The target is a bacterial Nudix hydrolase domain-containing protein, and the sequence used here may cover just one domain of it. The site is a helix near the end of that sequence together with neighboring loops, a surface that mixes nonpolar and charged side chains.

Target sequence: MNWQPPKTPYLTVDCIIRYKQGIVLIQRRHPPEGWALPGGFCEIGETVEDAVRRETREETGLELEGLKQFRVYSDPGRDSRFHSVSVVYTADGKGVLRGGSDAKVARVFKLDELPEEICFDHREIIEDYATCSAGL

Starting design, a helical minibinder of 88 residues: MTKEEEYEKLKKRADKLKARKDEILEKAFEEFKKEYGEDKAEELMSYYYMIINMAAIVHFKLGKLKEGKIPAEELEKALDDFEKKMNQ

Here is the predicted structure of the unmutated complex.
């Protein structure tokens, strides 16, 4: 019997994209419904950086400058659907913001006017980012 | 002072500092727009991210204070830091 690697959590990426005077969130169409950071699964054959650029382009139409790994979020309960780990990035968004091909809505939100329903642990992630980037 | 009175006092301070931040950003935007045009001015507003993010921290903590999740002193420190930054 050939050795097989054990099952592991899903690897995902998300990005805090600075754009104009806020950050970009996308509206989820499936449960859990609400707003989320642009992101998705890291696919076989790509780096986490490639995944975040790909997911961002697909979901927002933006190219990313100054891509920087921020933190890894790995609480087993962060996603109620399954155990996932997110490698979170920050970047400056360039281009014209547009939704994805399936009529996903992408919008800019000022950090002091975030929407009420933010999915997963993404509100915690945004709050951590705001604290860190303010030099606190 | 009751906890409700303390919350309302800190909320009034937060609202005043937010209004001051908004005025600073509006003036900066108009200066950038005059010199570089609107599209470039919008891009350059990211230069003010530190002040924007401090205002966001105050906003987050104000909500948590109302919910009883943090002590008033924690919000007061965030307000002090925000005001100090805007005085620079």
């Amino acid at each position: 019997m050939n050795w097989q690697p054990p099952k592991t959590p899903y690897l995902t990426v998300d990005c805090i994209i600075r754009y104009k005077q806020g950050i970009v969130l996308i509206q989820r169409r499936h449960p859990p419904e609400g707003w989320a950071l642009p992101g998705g699964f890291c696919e076989i054959g790509e780096t986490v950086e490639d995944a975040v650029r790909r997911e961002t382009r697909e979901e927002t139409g933006l190219e990313l400058e100054g891509l920087k790994q921020f933190r890894v979020y790995s609480d087993p309960g962060r996603d109620s659907r399954f155990h996932s780990v997110s490698v979170v990035y920050t970047a400056d968004g360039k281009g014209v913001l547009r939704g994805g091909s399936d009529a996903k809505v992408a919008r800019v939100f000022k950090l002091d006017e975030l929407p009420e329903e933010i999915c997963f642990d993404h509100r915690e992630i945004i709050e951590d980012y705001a604290t860190c980037s303010a030099g606190l | 002072m009751t906890k409700e009175e303390e919350y309302e006092k800190l909320k009034k301070r937060a609202d005043k500092l937010k209004a001051r931040k908004d005025e600073i950003l509006e003036k900066a935007f108009e200066e950038f727009k005059k010199e570089y045009g609107e599209d470039k001015a919008e891009e350059l507003m990211s230069y003010y991210y530190m002040i924007i993010n401090m205002a966001a921290i105050v906003h987050f903590k104000l909500g948590k204070l109302k919910e009883g999740k943090i002590p008033a002193e924690e919000l007061e420190k965030a307000l002090d830091d925000f005001e100090k930054k805007m005085n620079q």

Nothing here is measured in a lab: the structures are predicted, and every effect is judged by computation.

At the start, the binder's second helix makes most of the contacts. Its M50, A56, I57 and F60 lie against the target helix and the target's L111 and L114, while its K64 pairs with target E127. From the first helix, binder K18 and K21 form salt bridges with target E113 and D112, respectively. Each trial makes its replacements in the baseline, the best design so far, and is compared with it.

What comes of replacing F to K at position 29 together with D to E at position 81? The design ranks far worse. Binder F29, in the first helix, has no consistent target contact, and D81, in the third, only grazes target L136. The variant cannot be placed reliably on the target, and such sparse contacts do not explain why or show which replacement is responsible.

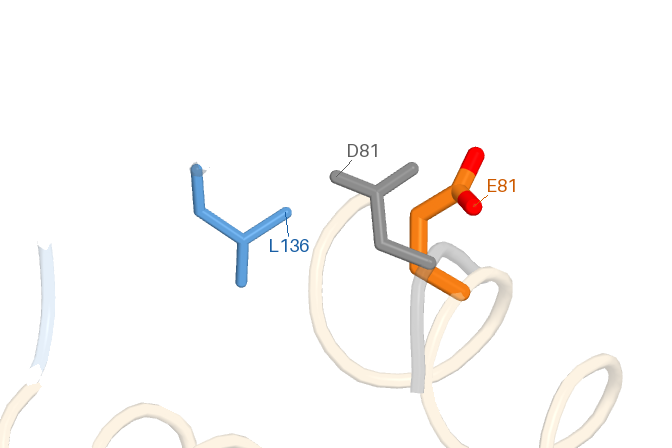
D to E at position 81 beside target L136, with the old side chain gray, the new one orange and target residues blue. In every panel, a dashed line is a polar contact in that particular model; the text counts only contacts that most of the models share.

How does the design fare with F to M at position 60 and I to A at position 70? This is a large predicted loss. Binder F60 rests on target L114 and E127, whereas I70 sits in a loop with no lasting target contact. No dependable arrangement emerges afterward. Trading a rigid ring for flexible methionine may loosen the packing, though the loop replacement could also contribute.

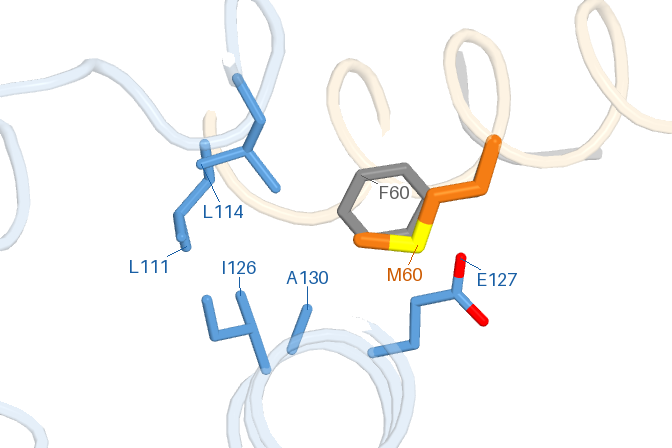
F to M at position 60, with target L111, L114, I126, E127 and A130.

What about E to Q at position 43 alone? It ranks worse, so the starting design remains the baseline. In the second helix, binder E43 forms a salt bridge with target K94; with Q43, the binder's placement is uncertain. Glutamine has nearly the same shape but no charge, which suggests that the attraction to lysine is useful in this design.

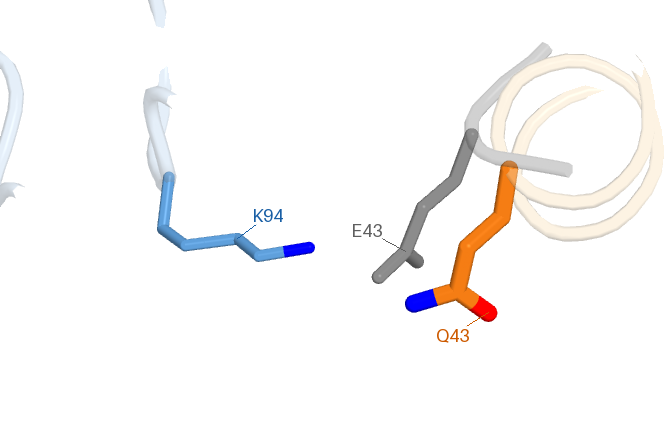
E to Q at position 43, next to target K94.

What happens with K to Y at position 21 and N to F at position 53? The modelled interface improves greatly, and both replacements enter the baseline. In the second helix, binder N53 only brushes target L111, Y129, A130, S133 and A134, while F53 packs against that whole patch. At binder position 21, the salt bridge to target D112 gives way to a glancing tyrosine contact. An aromatic ring filling a largely nonpolar patch is the likelier source of the gain, but this trial does not separate the replacements.

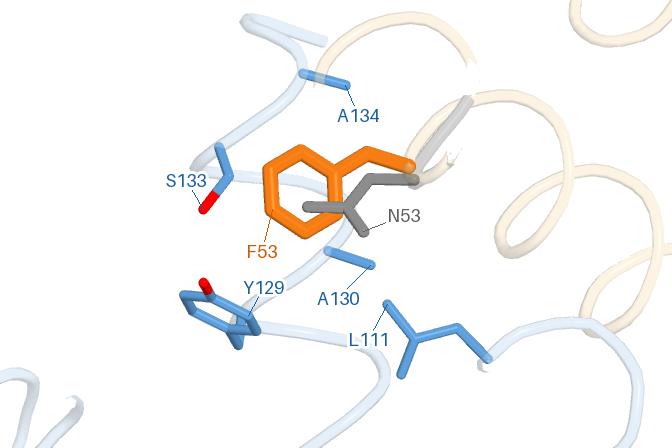
N to F at position 53, among target L111, Y129, A130, S133 and A134.

How does K to H at position 18 compare? It gives a much poorer predicted binder. In the new baseline, binder K18 forms salt bridges with target D112 and E113, and with H18 there is no trustworthy model of the complex. Histidine is shorter and mostly uncharged at neutral pH, so it probably cannot serve this acidic loop as lysine does.

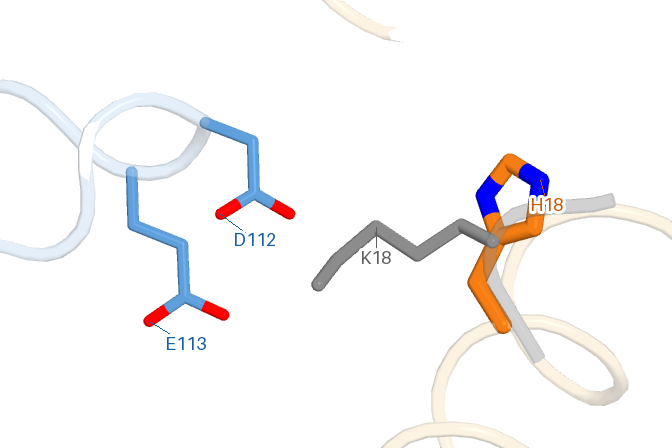
K to H at position 18 near target D112 and E113, with the variant superimposed on the earlier design's pose.

What does H to R at position 59 do? The design ranks better and becomes the baseline. Binder H59, in the second helix, lies against target D112 and hydrogen bonds to its backbone; R59 keeps the packing without that bond. Elsewhere, binder F60 gains contact with target A130, and binder F53 loses target A134. A positive charge beside the acidic loop may be the benefit, although no salt bridge from R59 appears.

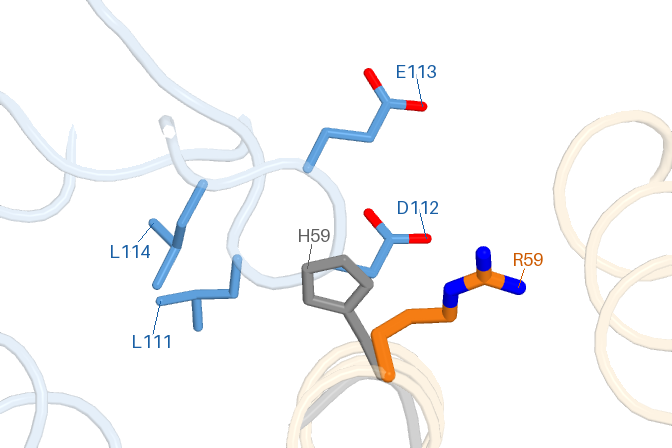
H to R at position 59, alongside target L111, D112, E113 and L114.

What is the effect of K to L at position 18? It is computed to be strongly unfavorable. Binder K18 both packs against target E113 and pairs with the charges of D112 and E113, while the L18 variant has no clear placement. Leucine offers hydrocarbon without charge, so this result, like that for histidine, points to a need for lysine's long reach and positive tip.

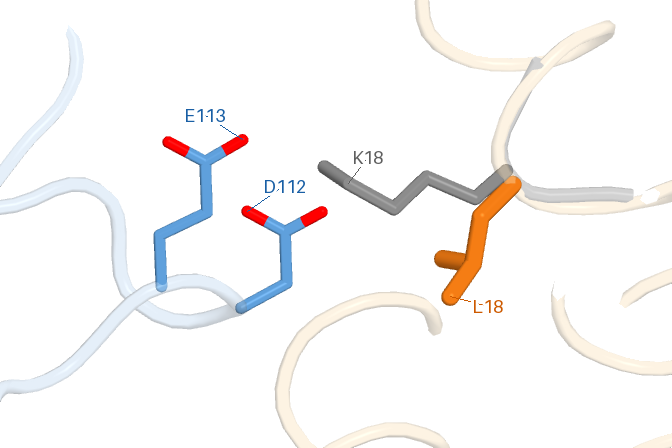
K to L at position 18, overlaid on the earlier design's pose, with target D112 and E113.

Where do D to L at position 22 and A to T at position 56 leave the design? It ranks far below the baseline. Binder D22, in the first helix, sits near the like charges of target D112 and E113, and binder A56 nestles against target L111 and D112. The variant's contacts cannot be read with confidence. Removing a repulsion might be expected to help, so crowding by branched threonine is a plausible cause, though it is not tested alone.

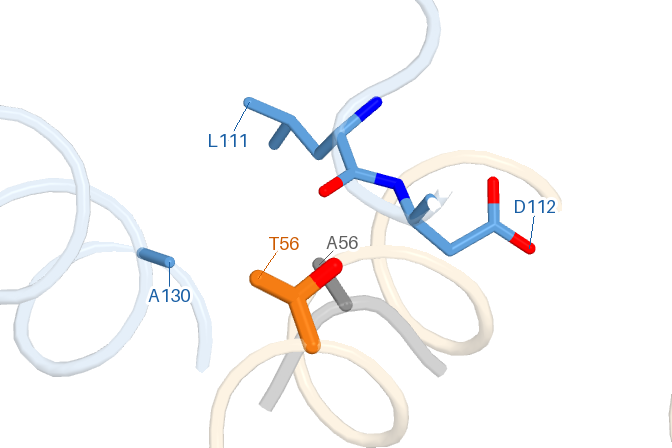
A to T at position 56, with target L111, D112 and A130.

What follows from M to L at position 45 with F to K at position 53? The modelled interface deteriorates sharply. Binder L45 rests on target Q21 just as M45 does. Binder K53, however, gives up the ring's packing with target L111, Y129 and S133, keeps A130, and reaches L136 and the backbone of C132, where it makes a hydrogen bond. Binder I57 also loses target A130, while binder A55 gains target D112. The lost aromatic packing seems the likelier cause, with the new contacts unable to compensate.

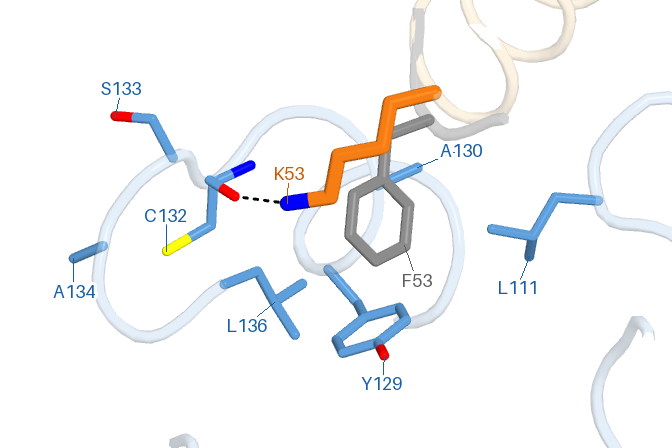
F to K at position 53, with target residues including L111, Y129, A130, C132 and L136.

How do A to M at position 55 and A to V at position 56 work out? Together they bring a large predicted loss. In the second helix, binder A55 skims target D112, and its neighbor A56 fits against target L111 and D112. With both enlarged, the binder finds no convincing position. There may be too little room beside this loop, though either replacement could be at fault.

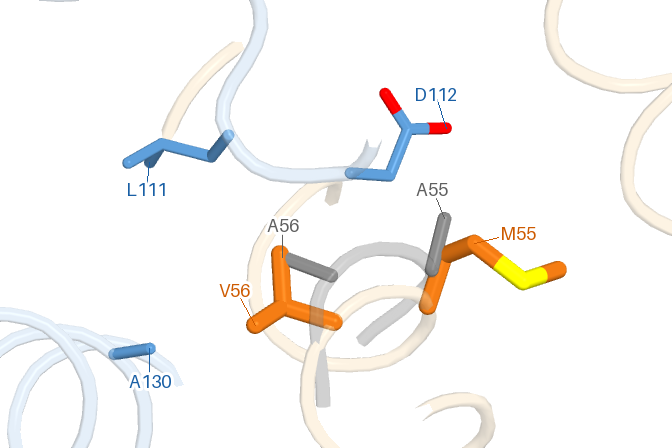
A to M at position 55 and A to V at position 56, with target L111, D112 and A130.

What does M to F at position 50 change? The ranking stays about level, and the baseline keeps methionine. Binder M50 packs against target A134, which F50 hardly reaches. Meanwhile, binder F53 picks up target A134 and binder F29 settles on target Q21, so small gains and losses may cancel.

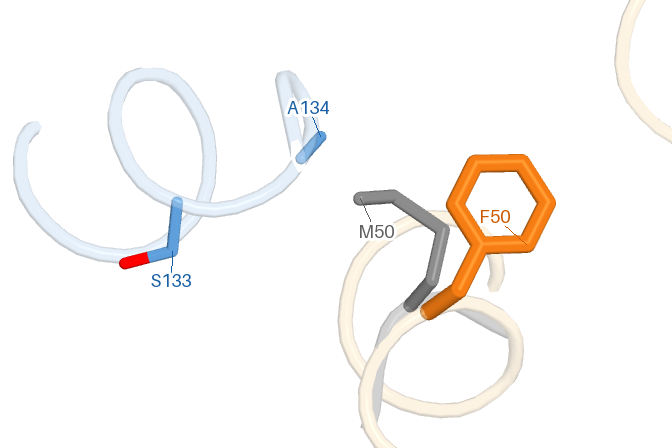
M to F at position 50, beside target S133 and A134.

How does the design respond to A to R at position 55? It becomes a far poorer predicted binder. Binder A55 makes only slight contact with target D112, and the R55 variant cannot be positioned with confidence. Arginine might seem a natural partner for aspartate, but its bulk may not fit here. A nearby opposite charge does not guarantee a salt bridge.

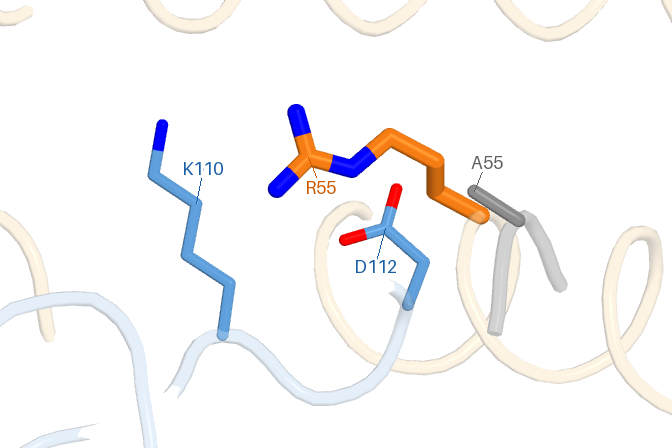
A to R at position 55, near target K110 and D112.

What results from I to K at position 57? The replacement is computed to be highly unfavorable. Binder I57 packs against target A130, T131 and L136, whereas K57 lies against A134 instead. Binder F53 also loses target A130, although binder F60 gains target I126. A flexible, charged side chain appears to be a poor substitute for compact nonpolar bulk on this face of the target helix.

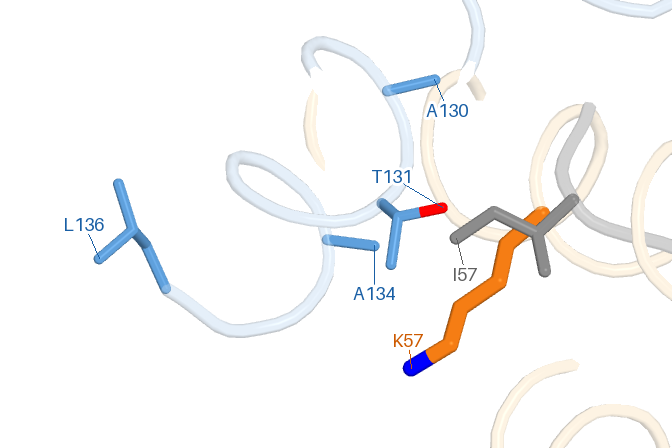
I to K at position 57, with target A130, T131, A134 and L136.

What about F to Y at position 29 combined with A to N at position 55? The pair ranks far worse. Binder residue 29 just grazes target Q21 with either ring, and binder N55 makes fuller contact with target D112 than alanine does. These contacts do not account for the loss. Every enlargement of A55 so far accompanies a drop, but the added hydroxyl of Y29 may matter too.

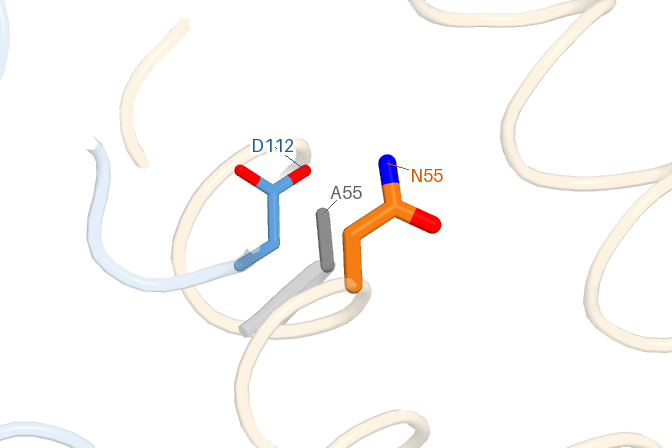
A to N at position 55, next to target D112.

How do F to Q at position 29 and F to I at position 60 fare? The predicted loss is large. Binder F29 scarcely meets target Q21, while binder F60 lies across target L114, E127 and A130. The variant yields no reliable complex. Losing the ring at 60 could cost target contact, and a polar residue at 29 could disturb the binder's own packing, but the trial cannot tell these apart.

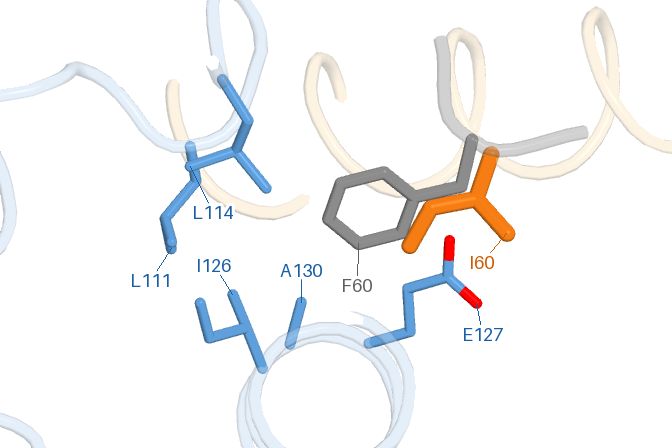
F to I at position 60, among target L111, L114, I126, E127 and A130.

What happens with I to S at position 57? The modelled interface deteriorates markedly. Where binder I57 packs against target A130, T131 and L136, S57 merely brushes T131 and L136. Binder F53 trades target A130 for A134, and binder F60 gains target I126. Since small serine and long lysine both do badly, the position seems to need isoleucine's nonpolar shape.

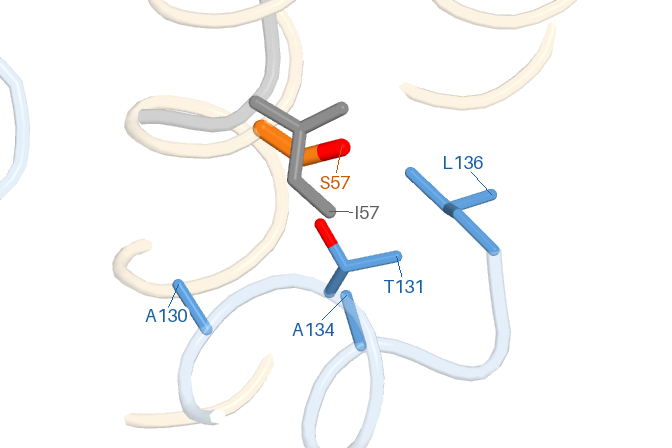
I to S at position 57, beside target A130, T131, A134 and L136.

What do K to D at position 18 and A to K at position 56 bring? The result is a much poorer predicted binder, with no well-defined placement. Binder D18 puts a negative charge where lysine pairs with target D112 and E113. Binder K56 puts a long, charged chain where alanine tucks against target L111 and D112. Repulsion and crowding are both reasonable explanations, in keeping with earlier trials at these positions.

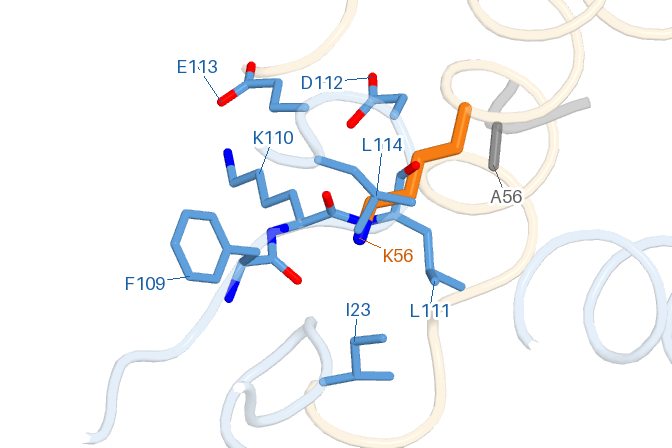
A to K at position 56, superimposed on the earlier design's pose, with target I23 and F109 through L114.

What does F to I at position 60 do by itself? It ranks far worse. Binder F60 spans target L114, E127 and A130, but I60 retains only E127. This replacement is thus enough for a large predicted loss without any change at position 29. Being hydrophobic is apparently insufficient: the breadth of the ring seems to matter, which also fits the methionine trial.

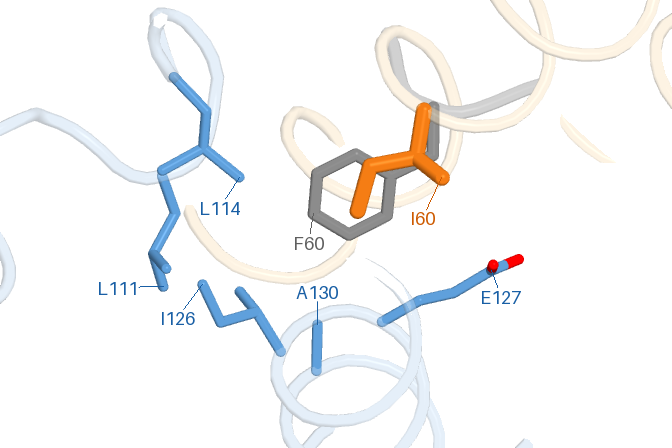
F to I at position 60, shown with target L111, L114, I126, E127 and A130.

How does Y to D at position 49 compare with the baseline? It delivers a large predicted gain and is carried forward. In the second helix, binder Y49 lies against target R18, while D49 has no persistent target contact; elsewhere, binder A55 now packs against target D112. The contacts leave the size of the gain unexplained. Removing a bulky ring may let the helix seat better, or aspartate may attract target R18 from a distance.

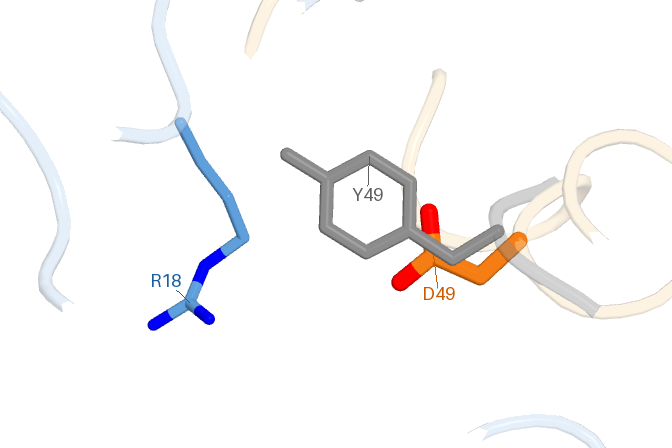
Y to D at position 49, near target R18.

That design is the best overall and ranks far better than the start, with a confidently predicted interface. It carries K to Y at position 21, Y to D at position 49, N to F at position 53 and H to R at position 59.

Final sequence: MTKEEEYEKLKKRADKLKARYDEILEKAFEEFKKEYGEDKAEELMSYYDMIIFMAAIVRFKLGKLKEGKIPAEELEKALDDFEKKMNQ

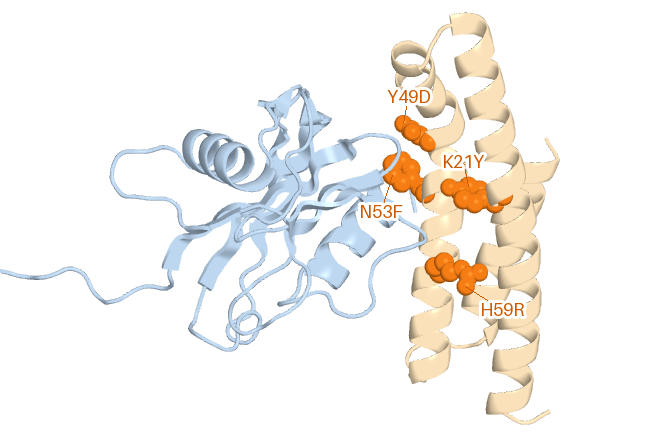
The whole final complex, with the target pale blue, the binder pale orange and the side chains that differ from the start as orange spheres.

Against this target, the predictions favor a binder helix with a well-fitted nonpolar face. Its center is an aromatic ring at position 53 against target L111, Y129, A130 and S133, a branched hydrophobic side chain at 57 against target A130 and T131, and another ring at 60 against target L114, I126 and E127. Alanine is favored at binder positions 55 and 56, close to target L111 and D112, although the evidence for 56 comes only from paired replacements. Position 50 accepts methionine or phenylalanine.

Around that center, the predictions favor lysine at binder position 18 and arginine at 59 by the acidic loop, and aspartate over tyrosine at 49. Binder K64 keeps its salt bridge to target E127, and binder E42 and M45 meet target K20 and Q21. What the predictions discourage is removing the charge at binder position 18 or, in the starting design, at 43, putting polar side chains at 53 or 57, giving up the ring at 60, and adding bulk at 55 or 56.